Mutating a minibinder against a gamma-glutamylcyclotransferase family protein

The target is a gamma-glutamylcyclotransferase family protein from Chromatiaceae, or possibly one domain of it.

Target sequence: MRQRVFVYGTLLRGEVNHHLLAQAEFLGSHRTAACFSLYLLRAYPGAVRGGATAIRGEVYAVDHAGLRRLDRLEDYPALYDRRLLATPYGRAWIYLFRGSVRDRPLIPGGDWRSFAADPDSIRAAGVRRARDPKTRGPLLGDASRKTDAQRSDAEPVRSSV

The starting design is a helical minibinder of 73 residues: MLSEEELDKLADEMEEVVDEFFKKLGPEAERQRRLFKANPGYYWKGLKIYRKLRGNRKAFEKYLRKVAKELEQ

Modelled complex:
Amino acid sequence: MRQRVFVYGTLLRGEVNHHLLAQAEFLGSHRTAACFSLYLLRAYPGAVRGGATAIRGEVYAVDHAGLRRLDRLEDYPALYDRRLLATPYGRAWIYLFRGSVRDRPLIPGGDWRSFAADPDSIRAAGVRRARDPKTRGPLLGDASRKTDAQRSDAEPVRSSV
Amino acid sequence: MLSEEELDKLADEMEEVVDEFFKKLGPEAERQRRLFKANPGYYWKGLKIYRKLRGNRKAFEKYLRKVAKELEQ
């Protein structure tokens, strides 16, 4: 009945959405295999499969209602998808972003907590976007249907926030 | 229909309205402002609504009042 969730963004301990895990059991910290990329999507991150980054995060045990609450937060399955990820605590859901990450800044080391805690990191990402038009673009994901081909990008996935 | 640049501009406009709305509620609403921006479900729904209601700030703020109540919990 209980399921596990790997969180890596705004749901982390000390982050703005962590209260949504108040009834969840913390199982431990974990760093994924180096097969992802982590992007800055305005005020929250998004992970996608297919890069070379190990994502740092935390694993929680949630009940069915807890998982549905997280699904609503992430607008699953439209904005984020979720996949099972092996962890030392058992298999856990990871939310993977389904929108376009074109021109989105990468978050170094797959480490949202360190990135978000440093205001200079956020400013530097903003400056890089403004100075490099190819890194500029919406952090909103691709809610429009302007490019249907990108709707099903190779790893349409959701990030927890 | 909208380009990535047009969507980004729309999001910037919406965020200004959101910031002003929560600022008027007082400093105790700062957490709700951050939660709105950090909640993809509210943010994306908000952007769709804002796009439809562009130029009708009062109608968009009605949606924000609903969200603020939900975020109080």
């Amino acid at each position: 009945m209980r399921q596990r969730v790997f969180v890596y963004g705004t749901l982390l301990r000390g982050e703005v959405n962590h209260h949504l895990l108040a009834q969840a059991e913390f199982l431990g910290s974990h760093r994924t295999a180096a097969c992802f990329s982590l992007y800055l999507l305005r005020a929250y991150p998004g992970a996608v499969r297919g890069g070379a980054t190990a994502i740092r995060g935390e694993v929680y045990a949630v009940d069915h209602a807890g998982l549905r609450r997280l699904d609503r937060l992430e607008d699953y399955p439209a904005l984020y998808d979720r996949r099972l990820l092996a962890t030392p605590y058992g298999r856990a859901w990871i939310y993977l972003f389904r929108g376009s990450v074109r021109d989105r800044p990468l978050i170094p080391g797959g480490d949202w907590r360190s990135f978000a805690a440093d205001p200079d990191s956020i400013r530097a990402a903003g400056v890089r976007r403004a100075r490099d038009p190819k890194t500029r673009g919406p952090l909103l994901g691709d809610a429009s249907r302007k490019t249907d081909a990108q709707r099903s990008d190779a790893e349409p996935v959701r990030s927890s926030v | 229909m909208l380009s990535e640049e047009e969507l980004d501009k729309l999001a910037d406009e919406m965020e200004e309205v959101v910031d002003e709305f929560f600022k008027k509620l007082g400093p105790e609403a700062e957490r709700q402002r951050r939660l709105f921006k950090a909640n993809p479900g509210y943010y994306w729904k908000g952007l769709k609504i804002y796009r439809k209601l562009r130029g009708n700030r009062k109608a968009f703020e009605k949606y924000l009042r609903k969200v603020a109540k939900e975020l109080e919990q």

The site on the target combines charged loop residues, including R42, R104, R129 and E155, with nonpolar and aromatic ones such as V16, Y44, L73, L79 and Y80. The binder's first helix faces target R42, its second lies by V16, and its third meets Y44 and L73. All structures and mutation effects here are inferred from computer predictions rather than measured. Each mutant is made from, and compared with, the best design so far.

Q: Is predicted binding gained or reduced with D8F?

A: Greatly reduced. D8, in the binder's first helix, forms a salt bridge and a backbone hydrogen bond with target R42. Phenylalanine cannot pair with that charge, which may be why the mutant has no reliable placement on the target. D8 stays.

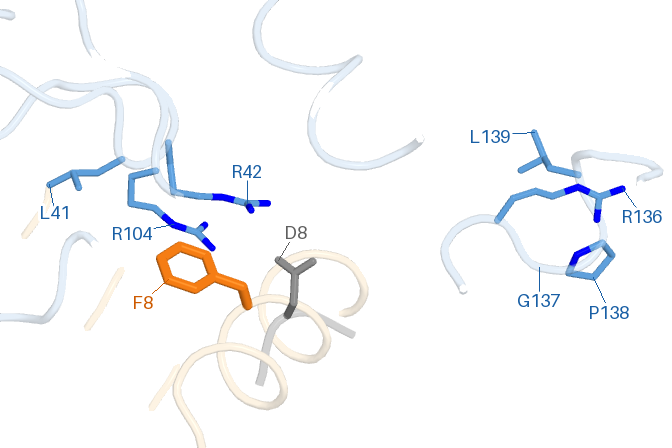
D8F near target R42 and R104, with the old side chain gray, the new one orange and target residues blue. These views use one predicted model apiece and draw its polar contacts as dashes; the description keeps to bonds found in a majority of the models.

Q: Is tighter or looser binding expected after E4Y?

A: Much looser. Binder E4, early in the first helix, hydrogen-bonds to target S100 but lies near the like charge of D103. Tyrosine removes that charge, yet leaves the binding arrangement uncertain, so the ring may fit poorly here. E4 is retained.

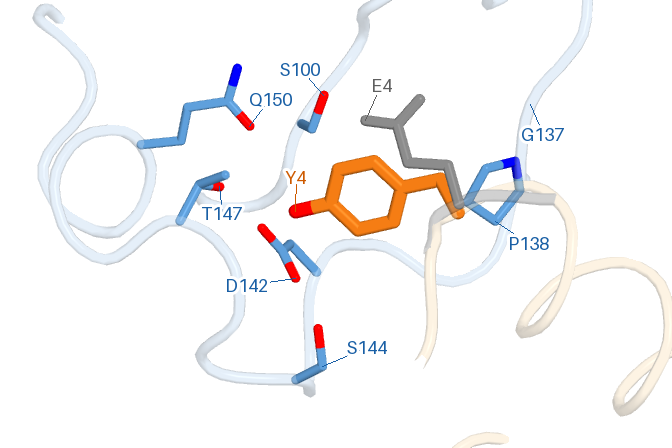
E4Y laid onto the earlier design's pose, near target S100 and Q150.

Q: Which direction does predicted affinity move with R31Q+P40V?

A: Sharply downward. Binder R31, in the second helix, hydrogen-bonds to target H19, while P40, in the third, nestles against target Y44, L73 and Y80. Branched valine may fit there less well than proline's compact ring, but the mutant's contacts are unclear and the two effects cannot be separated. Neither mutation is kept.

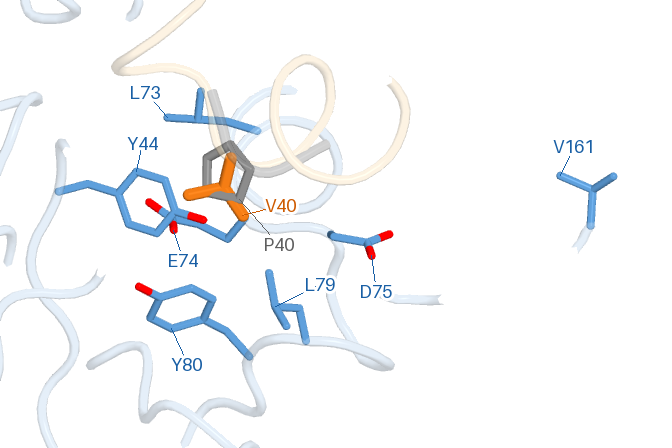
P40V among target Y44, L73 and Y80.

Q: Would D8L likely compromise the binder's hold on the target?

A: Yes, severely, by prediction. Leucine is smaller than phenylalanine but likewise cannot replace the aspartate's salt bridge to target R42, and no convincing complex forms. The two results suggest that losing the carboxylate matters more than the replacement's size. D8 stays.

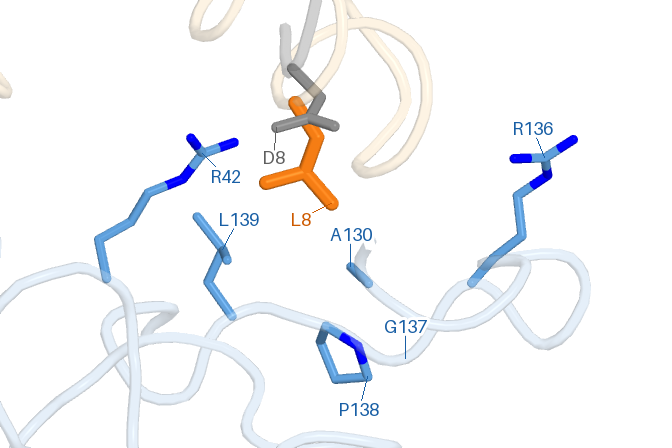
D8L beside target R42, R136 and L139.

Q: Is L35F+Y43M predicted to bind less well than the best design so far?

A: No, better binding is predicted. In the second helix, L35 touches target V16 and H19, whereas the larger F35 reaches N17, H19 and L20. In the third, Y43 rests against target R42, whereas flexible M43 meets target Y44. The binder shifts, its E15 settling against target R42 and its R31 losing the hydrogen bond to H19. Improved nonpolar fit at either position could explain the gain, and both mutations carry forward.

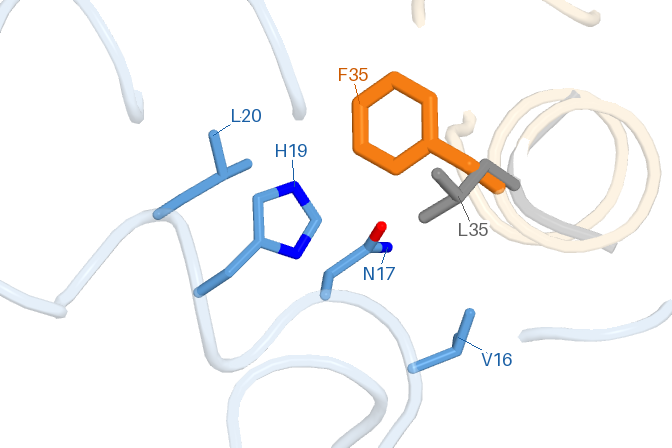
L35F beside target V16, N17, H19 and L20.

Q: Is A11K+Y63H predicted to gain or lose affinity?

A: To lose a great deal. Binder A11, in the first helix, only grazes target R42, and Y63, in the fourth, has no lasting target contact. The mutant cannot be placed reliably, and these sparse contacts do not explain why. The pair is dropped.

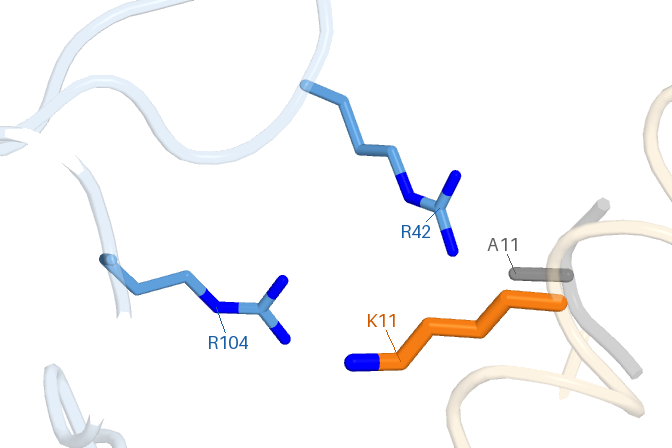
A11K near target R42 and R104.

Q: Is modelled binding gained or reduced with A11E+M43W?

A: Reduced, by a wide margin. Glutamate in place of A11 might seem suited to nearby target R42, while bulky tryptophan could crowd the spot where M43 meets target Y44. Without a dependable complex or separate mutants, the cause stays open. Neither is adopted.

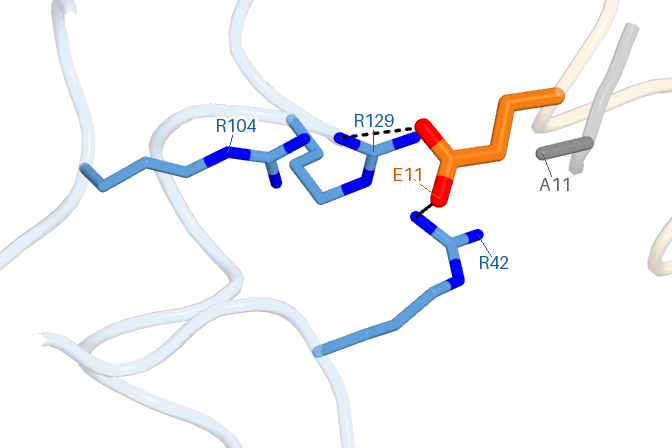
A11E near target R42, R104 and R129.

Q: Is tighter or looser binding predicted after A11K+F35L?

A: Tighter. Where A11 only brushes target R42, the long K11 lies against it and forms a salt bridge with target E155. Restored L35 trades target N17, H19 and L20 for V16. The binder shifts, bringing its E4 against target R102 and near the like charge of D103. The new salt bridge may help, although neither mutation is isolated. Both carry forward, and the earlier loss with A11K seems to involve Y63H or the presence of F35.

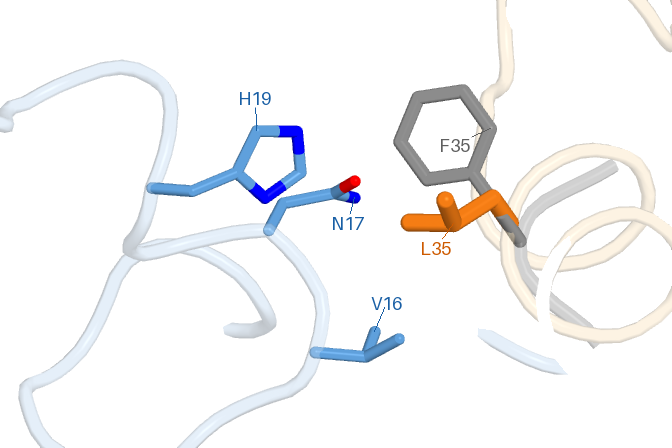
F35L, with the old binder laid onto the new pose, near target V16, N17 and H19.

Q: Which direction does computed affinity move with D8S+R54K?

A: Far downward, with no settled binding arrangement. Binder D8 now forms salt bridges with target R42 and R104, which neutral serine cannot maintain. R54K is a conservative change in a loop without steady target contact, so D8S is the likelier cause. Both are discarded.

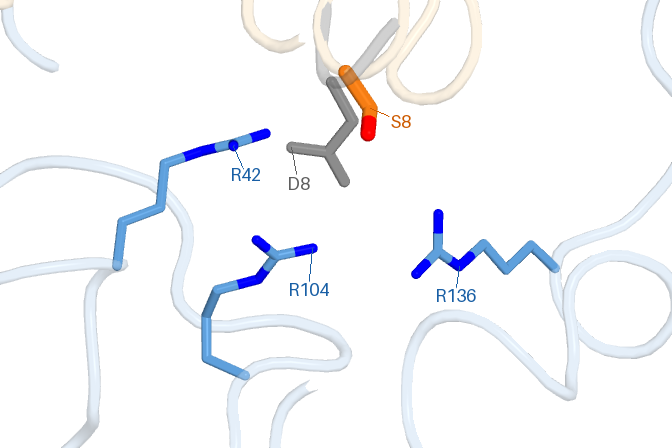
D8S laid onto the earlier design's pose, near target R42, R104 and R136.

Q: Would G41A likely compromise the binder's hold on the target?

A: Unlikely, as the hold is predicted to tighten. Binder G41, in the third helix, shares a backbone-to-backbone hydrogen bond with target L73. Alanine preserves it and, as the binder shifts, adds contact with target D75. Its methyl group may fill a small gap, and alanine also generally steadies helices better than glycine. G41A joins the best design so far.

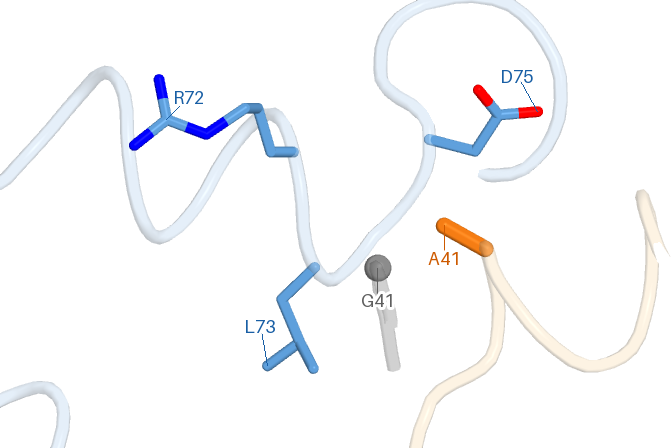
G41A beside target R72, L73 and D75.

Q: Is K45E expected to bind less well than the best design so far?

A: Yes, much weaker binding is predicted. Binder K45, in the third helix, has no consistent target partner, so contacts do not explain why the mutant lacks a clear placement. Reversing the charge might disturb longer-range electrostatics or the binder itself. K45 remains.

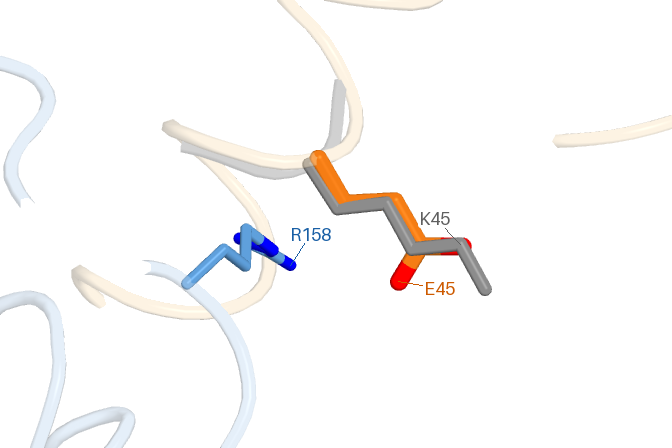
K45E laid onto the earlier design's pose, near target R158.

Q: Is D12A expected to gain or lose affinity?

A: To lose it heavily. Binder D12, a helical turn from D8, forms salt bridges with target R42 and R129. Alanine offers neither arginine a countercharge, which plausibly explains why no well-defined complex emerges. D12 is kept.

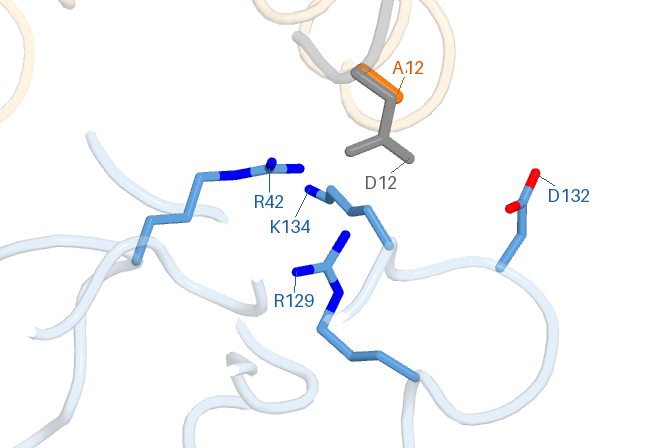
D12A laid onto the earlier design's pose, near target R42 and R129.

Q: Is predicted binding gained or reduced with L35F+K48E?

A: Strongly reduced, leaving the binder's position uncertain. Beforehand, L35 touches target V16, and K48, in the third helix, leans on target E155. Glutamate at 48 could repel that acid. L35F appears in an earlier improvement, but may behave differently in this background. Neither is taken up.

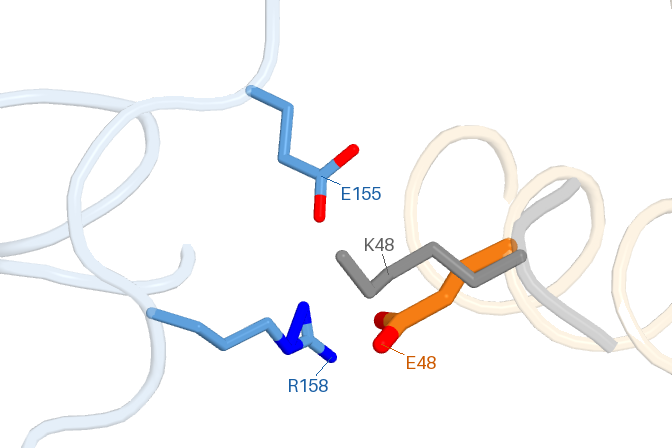
K48E laid onto the earlier design's pose, near target E155 and R158.

Q: Is tighter or looser binding expected after D12E?

A: Far looser. Glutamate retains the charge that pairs binder D12 with target R42 and R129, yet the mutant finds no reliable fit. Together with D12A, this suggests that the salt bridges need aspartate's shorter reach as well as its charge. D12 stays.

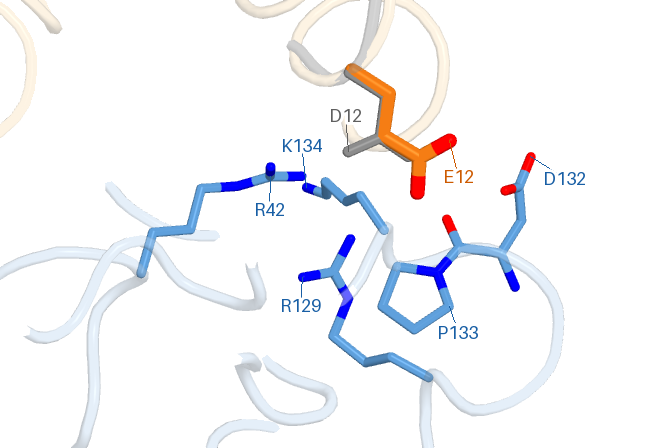
D12E laid onto the earlier design's pose, near target R42, R129 and K134.

Q: Which direction does modelled affinity move with E4L+L35F?

A: Steeply downward. Binder E4 rests against target R102, near D103, and L35 touches target V16, while the new contacts cannot be established. Leucine may suit those charged surroundings poorly, echoing E4Y, but phenylalanine at 35 could also be responsible. Both are set aside.

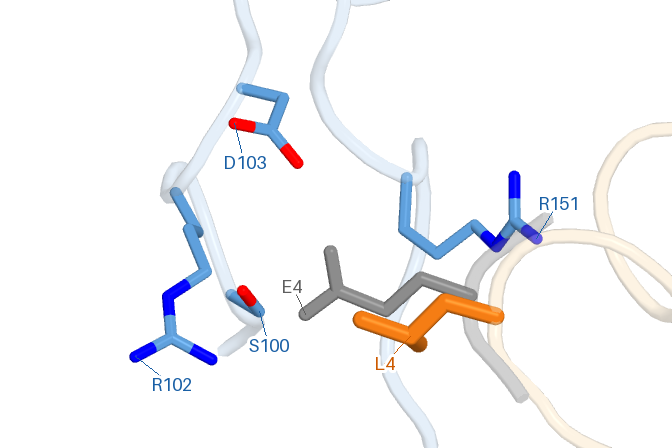
E4L laid onto the earlier design's pose, near target S100, R102 and D103.

Q: Would A41G+W44R likely compromise the binder's hold on the target?

A: Yes, a weaker hold is predicted. Glycine keeps the backbone hydrogen bond to target L73 but gives up alanine's contact with D75. Also in the third helix, W44 lies against target L79 and E155, whereas R44 keeps L79 and forms a salt bridge with D75 as the binder shifts. Undoing the favorable G41A may account for the loss, so arginine's own effect is unclear. Neither is kept.

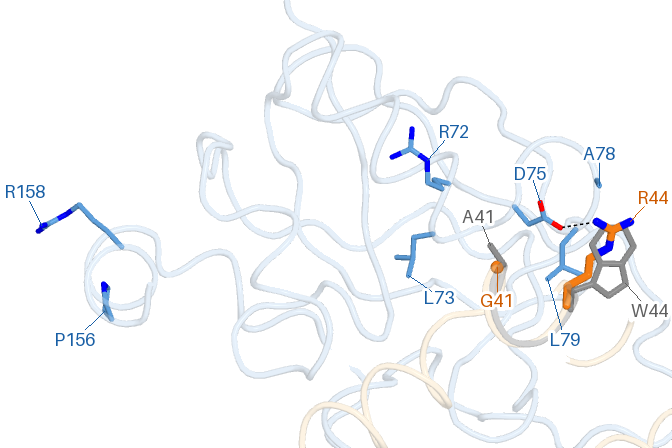
A41G+W44R near target L73, D75 and L79.

The best design overall carries A11K+G41A+Y43M and is predicted to bind far better than the starting design, with a confidently modelled interface.

Final sequence: MLSEEELDKLKDEMEEVVDEFFKKLGPEAERQRRLFKANPAYMWKGLKIYRKLRGNRKAFEKYLRKVAKELEQ

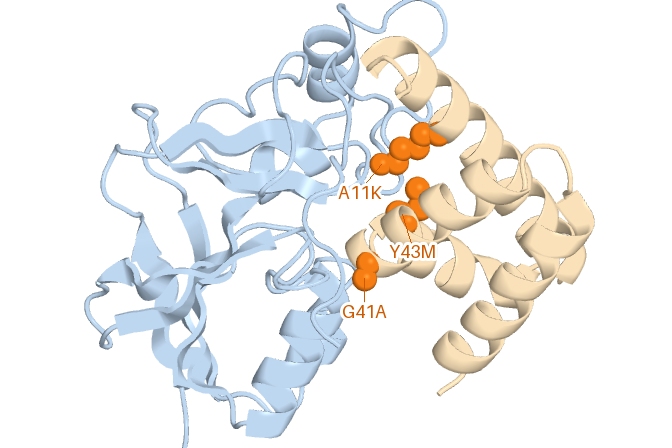
The whole final complex, with the target pale blue, the binder pale orange and side chains that differ from the start as orange spheres.

Against this target, the predictions favor an acidic face on the binder's first helix. Binder D8 pairs with target R42, R104 and R129, D12 with R42 and R129, and E15 with R42. Aspartate is preferred at 8 and 12, and glutamate at 4. Lysine fits at 11, where it ends up forming a salt bridge with target D153 despite the nearby positive charge of R42.

Elsewhere they favor close, largely nonpolar contact: binder L35 against target V16, P40 among target Y44, L73 and Y80, a small alanine at 41 beside L73 and D75, and W44 against L79 and E155. Methionine is retained at 43, though it is never tested alone and has no steady contact in the final complex.

The predictions argue against hydrophobic replacements for binder D8, tyrosine at 4, shortening or lengthening D12, and reversing the charge of K45. On the weaker evidence of paired mutations, they also favor avoiding valine at 40, tryptophan at 43 and an acid at 48.